# Shaping a nanobody against FeoA

The nanobody in this study covered a patch of FeoA, an iron transport protein from Dermacoccus, where a helix lies beside an exposed β-strand. The helix offered a mix of charged and hydrophobic side chains, and the strand offered backbone to pair with.

Target sequence: MIAASRDDANAPKVRPMTTLDLLRPGSHATVVGFDASRCADAVLCRLRELGFREGEQIEVVRRAPMGDPMVFRVCDYELCLRRRDAGAIRVDVL

Starting nanobody: DVQLQASGGGSVQAGGSLRLSCVASQNIFEDALAGWYRQVPGSQRERVALIFLEAIAIAGSVEGRFTISRDNAKNSIYLQMNNLKPEDSAVYYCRADSDGDYWGQGTQVTVSS

Predicted complex (target, then binder):
Amino acid sequence: MIAASRDDANAPKVRPMTTLDLLRPGSHATVVGFDASRCADAVLCRLRELGFREGEQIEVVRRAPMGDPMVFRVCDYELCLRRRDAGAIRVDVL
Amino acid sequence: DVQLQASGGGSVQAGGSLRLSCVASQNIFEDALAGWYRQVPGSQRERVALIFLEAIAIAGSVEGRFTISRDNAKNSIYLQMNNLKPEDSAVYYCRADSDGDYWGQGTQVTVSS
Repeated sequence: MIAASRDDANAPKVRPMTTLDLLRPGSHATVVGFDASRCADAVLCRLRELGFREGEQIEVVRRAPMGDPMVFRVCDYELCLRRRDAGAIRVDVL
Repeated sequence: DVQLQASGGGSVQAGGSLRLSCVASQNIFEDALAGWYRQVPGSQRERVALIFLEAIAIAGSVEGRFTISRDNAKNSIYLQMNNLKPEDSAVYYCRADSDGDYWGQGTQVTVSS
């Protein structure tokens, strides 16, 4: 699959779709989906209810000193998640 | 069949603290999407703080002042409210959404300036 060549020259590119747990504080991203292999369906349903729905914008606010848990801002709420749960949330980095 | 009983409301001066409690008639909070909502007459009920497993969400208007917690051994969730402001005055309702959607009866919080 190829077609990817040009405008950015040949530099390796981070794909726009990544998971929320990999982002650094200050990053902004949009939820694009979930990795069902990393979470039970019931947990995914609850994450959507907390504000992680496709199209929602998320700011990574901070990480705890040990890097876990992580704090996000979504829909005027601060949300605290373990990194493992954040890893089930696919995002496009803005 | 599941009943939620909210308590701990009252009147305090601005800057004060209150701790709300919500006790369930059975062990329901461990796996529930649970939390606290508040309502001022004439307005829609708004989310204040939610807890689900290890995930916690706090409304921006109360961030840094309110803390939610859960004690599964006592079938309870709590809302610790510090540095209260007159705009926090409302009826506070607890909720648990699990095998059904359950609401407590509400507890009044009144903050005077």

Residues are numbered sequentially along each chain, not by an antibody scheme. All structures and binding effects here are model predictions, and experiments might show something different.

In the starting design, the binder's CDR2 ran along the target's strand, with Ile56, Ile58 and framework Gly60 making backbone hydrogen bonds to Cys80, Glu78 and Asp76, respectively. The binder's Leu33, Leu50, Phe52 and Asp97 faced the helix. Each trial applied swaps to the running best, initially this design.

## The helix face

Here's what L33R/L50V did to this binder in trial 1: it sharply lowered predicted affinity. The binder's Leu33, in CDR1, had rested against the target's Arg46 and Glu49, while its Leu50, in CDR2, met the target's own Leu50. The variant could not be placed with confidence. Arginine would bring positive charge near Arg46, and valine would shorten a hydrophobic contact, so either could have hurt.

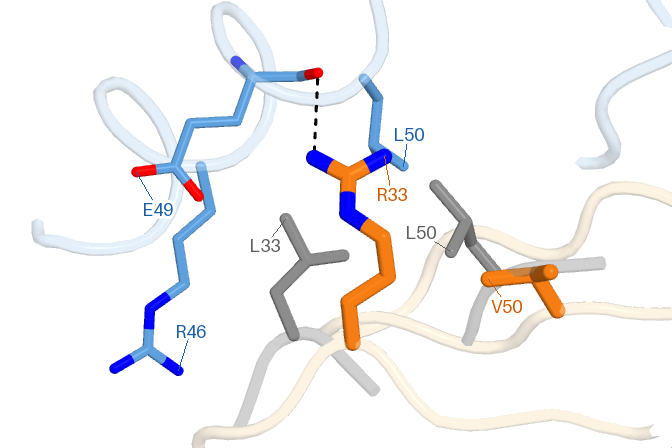
L33R/L50V near the target's Arg46, Glu49 and Leu50, with old side chains in gray, new ones in orange and target residues in blue. Dashes in these pictures mark polar contacts in a single prediction; the text follows the consensus of the predictions, so the two can differ.

In trial 2, the L33R/L50W variant's engagement with the target likely faded a great deal. Again no reliable binding pose emerged. Tryptophan is hydrophobic but might crowd a space where two leucines had met, although the accompanying arginine prevented any separate verdict on it.

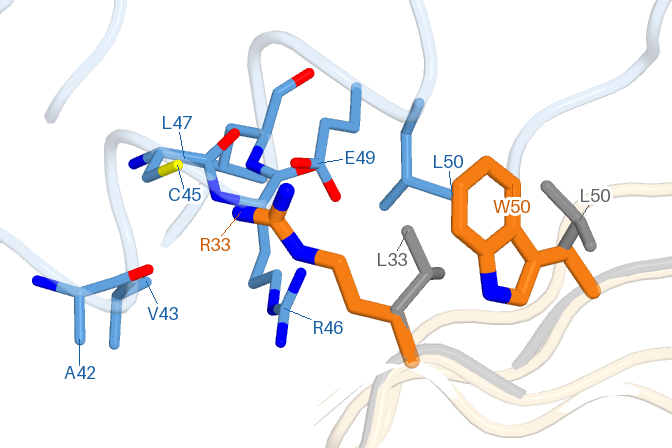
L33R/L50W laid onto the earlier design's pose, near the target's Arg46, Glu49 and Leu50.

The L33T/E54W variant of trial 3 was built from the running best, and was predicted to be much the weaker binder. Its pose was uncertain. Threonine offered the helix less hydrophobic surface than leucine, and tryptophan could not reproduce the salt bridge between CDR2's Glu54 and the target's Arg82.

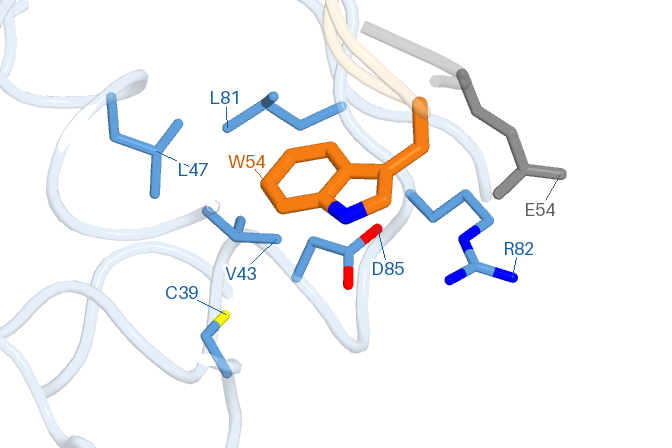
E54W near the target's Leu81, Arg82 and Asp85.

The L33V/D97S form, in trial 4, gripped the target far less tightly in the model. No trustworthy pose was found. Asp97, in the binder's CDR3, had formed a salt bridge and a backbone hydrogen bond with the target's Arg46. Shortening Leu33 while removing that charge plausibly loosened the hold on Arg46 from both loops.

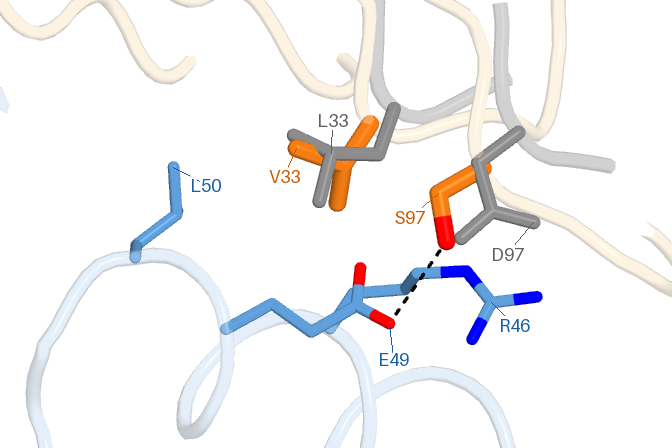
L33V/D97S beside the target's Arg46, Glu49 and Leu50.

In trial 5, L50Q/A55S was expected to lower affinity steeply. This variant also lacked a dependable pose. Both swaps added polar groups to CDR2 near the target's Leu50, which the binder's Leu50 had pressed against and its Ala55 had only grazed. Burying such groups without partners is costly, which may explain the result. The starting design remained the running best.

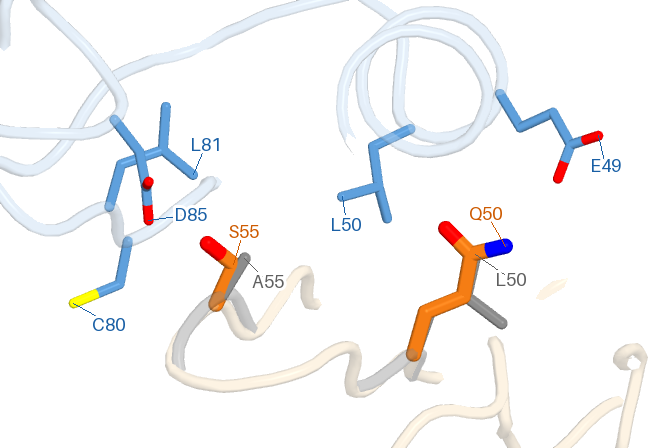
L50Q/A55S laid onto the earlier design's pose, near the target's Leu50, Cys80 and Leu81.

## CDR2 between helix and strand

Trial 6 made the swap E54D, which left predicted affinity about unchanged. The shorter aspartate still lay against the target's Arg82, but lost both the salt bridge and an unfavorable closeness to the target's Asp85. Those effects may have canceled, and the swap was not kept.

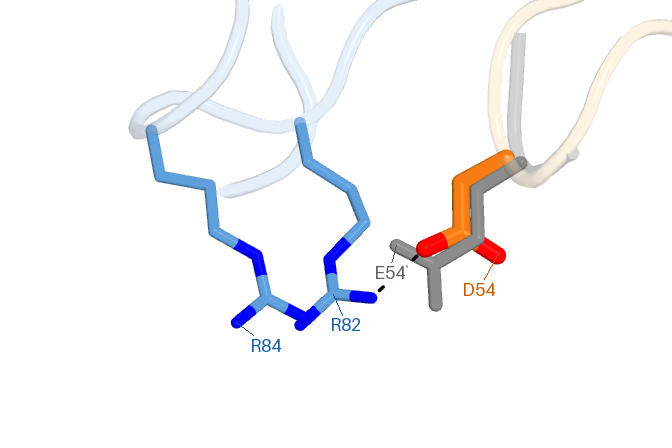
E54D beside the target's Arg82 and Arg84.

With F52Y, in trial 7, engagement with the target likely intensified. Tyrosine sat against the target's Val43 and Arg46 just as phenylalanine had. Elsewhere, the binder's framework Arg47 traded a hydrogen bond to the target's Tyr77 for one to the backbone of the target's Leu50. The ring's own contacts did not explain the gain, but F52Y entered the running best.

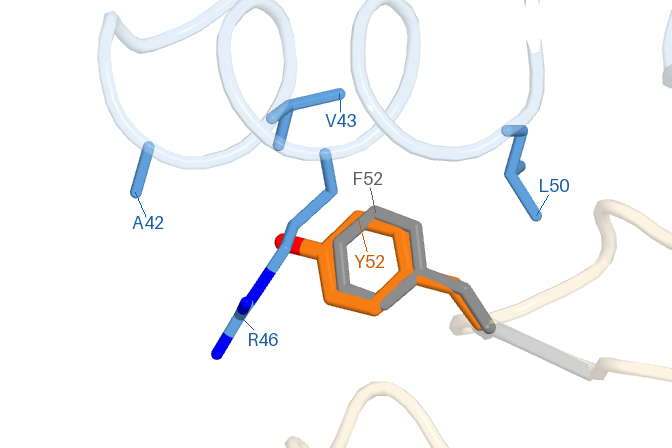
F52Y near the target's Ala42, Val43, Arg46 and Leu50.

Built from that design, the A55F variant of trial 8 was computed to be a far weaker binder. The binder's Ala55 had lightly brushed the target's Leu50, Cys80 and Leu81, and with phenylalanine no convincing pose remained. Slight contact need not mean spare room: the ring was probably too large for this spot.

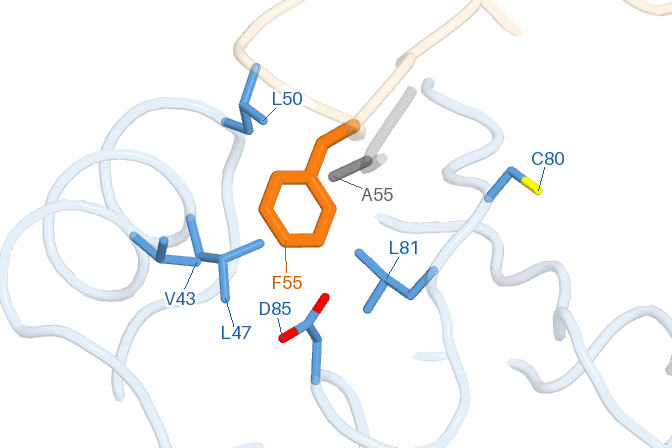
A55F among the target's Leu47, Leu50, Cys80 and Leu81.

The A57S/A59L form, in trial 9, was predicted to grip much more tightly. These CDR2 positions kept their partners on the target, Leu79 for Ser57 and Tyr77 for Leu59, though leucine had more hydrophobic surface to offer the ring. The binder's Ile58 now also leaned on the target's Glu78, its Glu63 gained a salt bridge with Arg62, and its Glu54 no longer sat close to Asp85. The pair may have seated the strand better, and both swaps were carried forward.

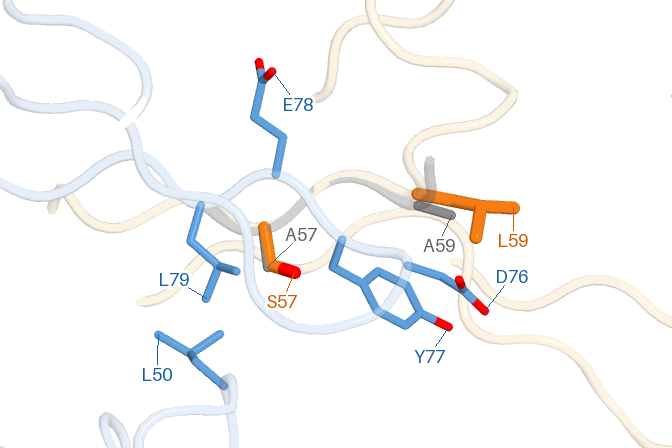
A57S/A59L along the target's Tyr77, Glu78 and Leu79.

In trial 10, Y52F/L59A was expected to lower affinity greatly. Both restored residues kept their usual partners, but the strand contacts thinned. The binder's Ser57 came away from Leu79, its Ile58 stopped packing on Glu78, and its Arg47 lost a backbone hydrogen bond to Tyr77. A new salt bridge from Glu63 to the target's Arg73 evidently did not compensate. This variant was simply the starting design plus A57S, suggesting that serine alone had not produced the previous gain.

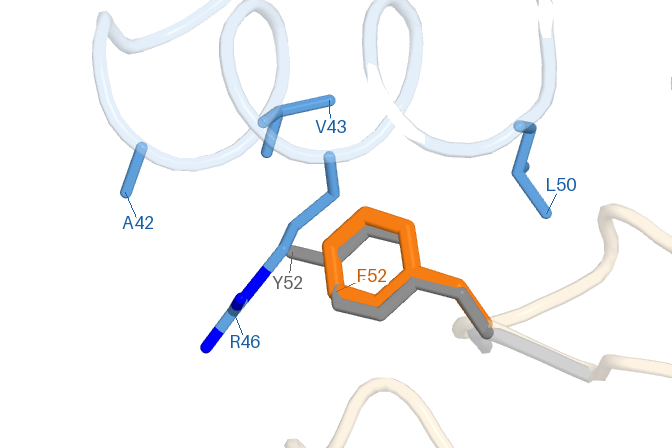
Y52F near the target's Val43, Arg46 and Leu50.

Trial 11 made Y52F/L53R, which raised predicted affinity. Phe52 again lay against the target's Val43 and Arg46, while the binder's Arg53, like the leucine before it, scarcely reached Val43. The contacts gave no clear reason, though arginine generally suits an exposed position better than leucine. Since phenylalanine was acceptable here, the loss of Leu59 looked the likelier problem in trial 10. The running best now carried L53R/A57S/A59L, with Phe52 restored.

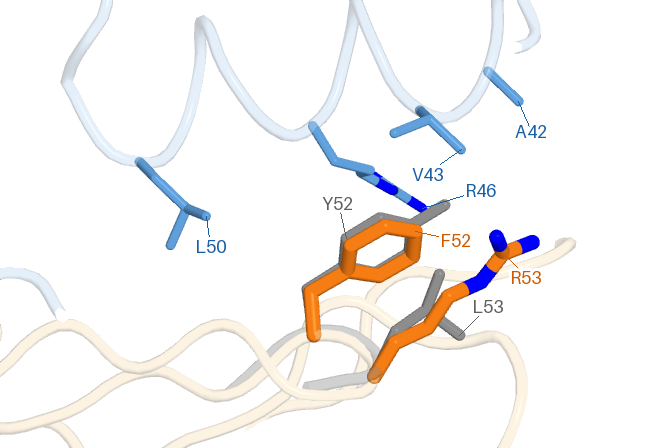
Y52F/L53R near the target's Ala42, Val43 and Arg46.

## Around the target's Arg46

In trial 12, the L33E/A55S variant's engagement likely faded severely. By now the binder's Leu33 touched the target's Leu50 as well as Arg46 and Glu49, and the variant had no credible pose. Glutamate might seem a match for Arg46, but it would also approach Glu49 and give up hydrophobic packing. Ser55 may have added a cost of its own.

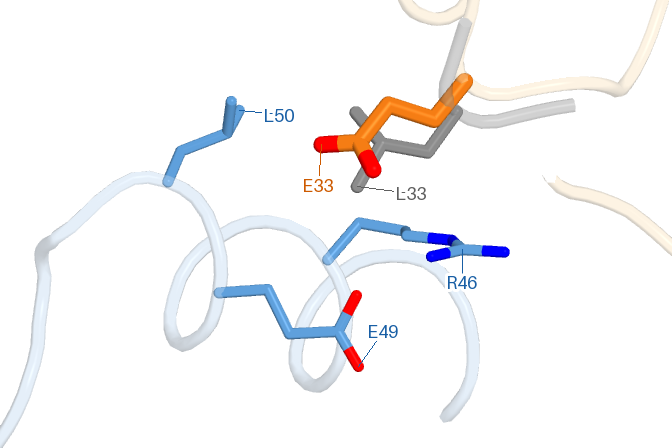
L33E beside the target's Arg46, Glu49 and Leu50.

The L33I/D97Y variant of trial 13 came out as much the weaker binder in the prediction. Ile33 still met the target's Arg46 and Glu49 but no longer reached its Leu50. Tyr97 only skimmed Arg46, without aspartate's salt bridge or backbone hydrogen bond. Removing a negative charge near the target's Glu49 apparently did not repay these losses.

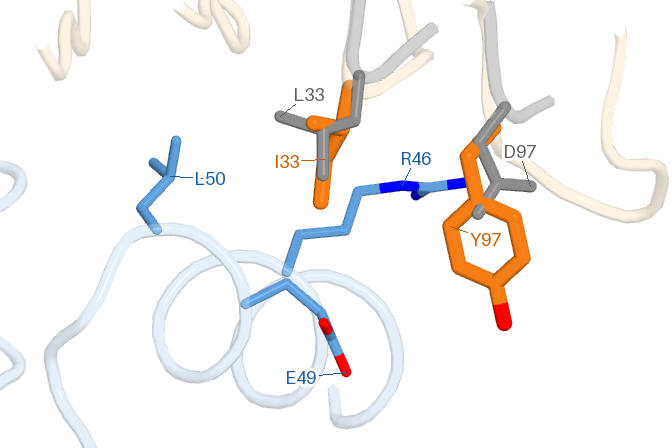
L33I/D97Y facing the target's Arg46, Glu49 and Leu50.

The L33R form, in trial 14, had a far looser modelled grip. It could not be positioned reliably, and this time the swap stood alone. Arginine was therefore enough to disrupt this design, and may have been enough in trials 1 and 2. Taken together, the variants suggested that this site suits an uncharged side chain with leucine's shape.

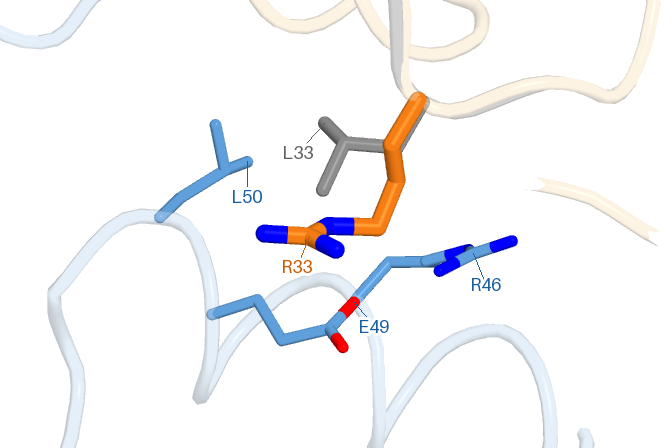
L33R laid onto the earlier design's pose, beside the target's Arg46, Glu49 and Leu50.

In trial 15, L59V/D97Q was expected to lower affinity by a wide margin. Gln97 kept the backbone hydrogen bond to the target's Arg46 but lost the salt bridge. Val59 still touched the target's Tyr77, yet the binder's Ile58 packing on Glu78 and Arg47 backbone bond to Tyr77 disappeared, as in trial 10. The binder's Glu63 switched from Arg62 to Arg73, and its Ser98 gained a backbone bond to Arg46. Either the smaller side chain or the missing charge could have driven the decline.

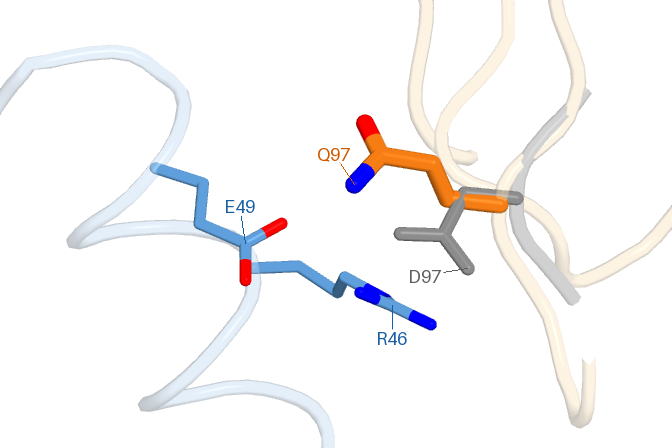
D97Q beside the target's Arg46 and Glu49.

## The paired strands

Trial 16 made the CDR2 swap I58Y, which lowered predicted affinity. Tyrosine preserved the backbone hydrogen bond with the target's Glu78 but lost isoleucine's packing against it. The binder's Arg47 also lost its backbone bond to Tyr77. Backbone pairing alone was apparently not all this position supplied.

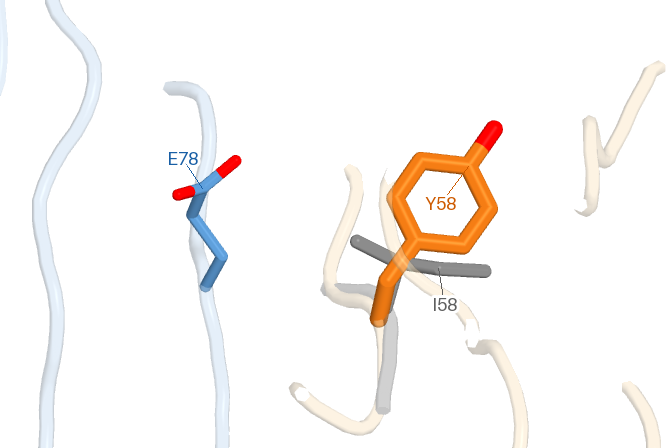
I58Y next to the target's Glu78.

With F52Y/I58Y, in trial 17, engagement likely fell a long way. Tyr58 again kept only the backbone bond with the target's Glu78, Tyr52 met Val43 and Arg46 as usual, and the binder's Glu54 came close to the like-charged Asp85. The drop exceeded that of I58Y alone, so the predicted benefit of F52Y in trial 7 seemed to depend on the surrounding sequence.

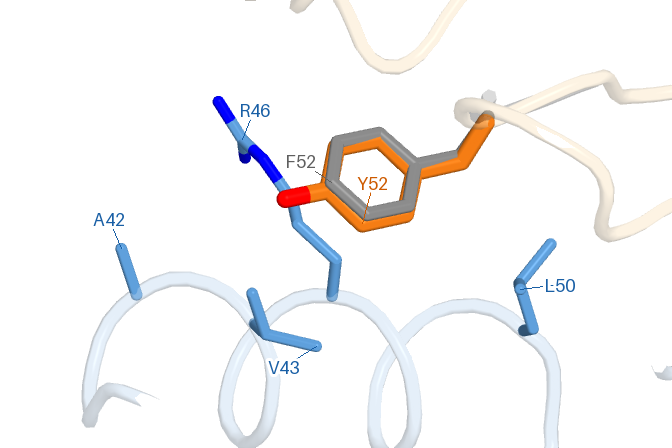
F52Y against the target's Val43 and Arg46, with Ala42 and Leu50 nearby.

The S57G variant of trial 18 was predicted to be neither stronger nor weaker than the running best. Glycine gave up serine's packing on the target's Leu79 and only brushed that area, while the binder's Arg47 gained contact with the target's Leu50. The serine side chain appeared dispensable, but the swap was not adopted.

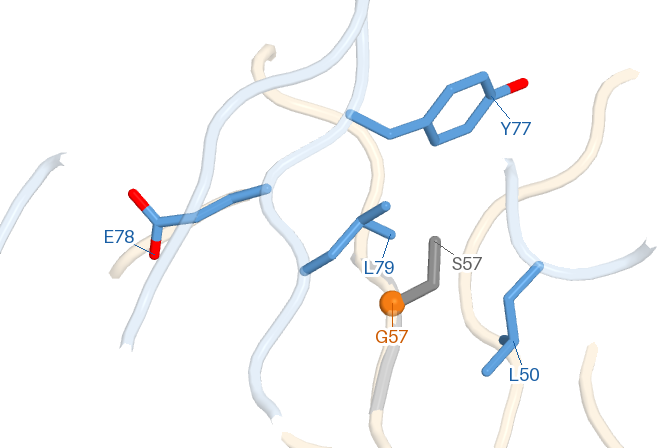
S57G near the target's Leu50, Glu78 and Leu79.

## What the FeoA surface asks of a binder

The best design overall came from trial 11 and differed from the start by L53R/A57S/A59L. It was predicted to bind far better, with a confidently modelled interface.

Final nanobody: DVQLQASGGGSVQAGGSLRLSCVASQNIFEDALAGWYRQVPGSQRERVALIFREAISILGSVEGRFTISRDNAKNSIYLQMNNLKPEDSAVYYCRADSDGDYWGQGTQVTVSS

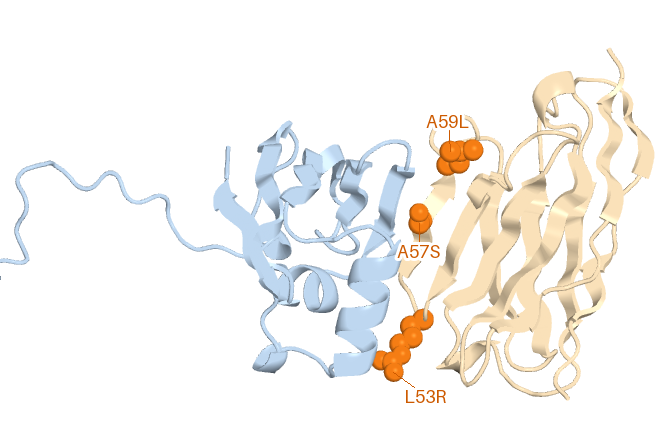
The whole final complex, with the target in pale blue, the binder in pale orange and side chains that differ from the start as orange spheres.

Along the target's strand, the predictions favor backbone pairing through the binder's Ile56, Ile58 and Gly60, supported by side-chain packing: isoleucine at 58 against Glu78, and leucine at 59 against Tyr77. The framework joins in, with Arg47 at Tyr77 and Glu63 at Arg62.

On the helix, they favor leucine at binder position 33, an aromatic ring at 52 against Val43 and Arg46, and aspartate at 97 to pair with Arg46. Leucine at 50 is also worth keeping, although it and Asp97 were only ever changed alongside other residues. There is more latitude at binder positions 53, which accepted arginine, 54, which took either acid, and 57, where small residues served.

The predictions argue against arginine at 33, a bulky ring at 55 and tyrosine at 58, and they suggest caution about shrinking Leu59 or removing the charge of Asp97.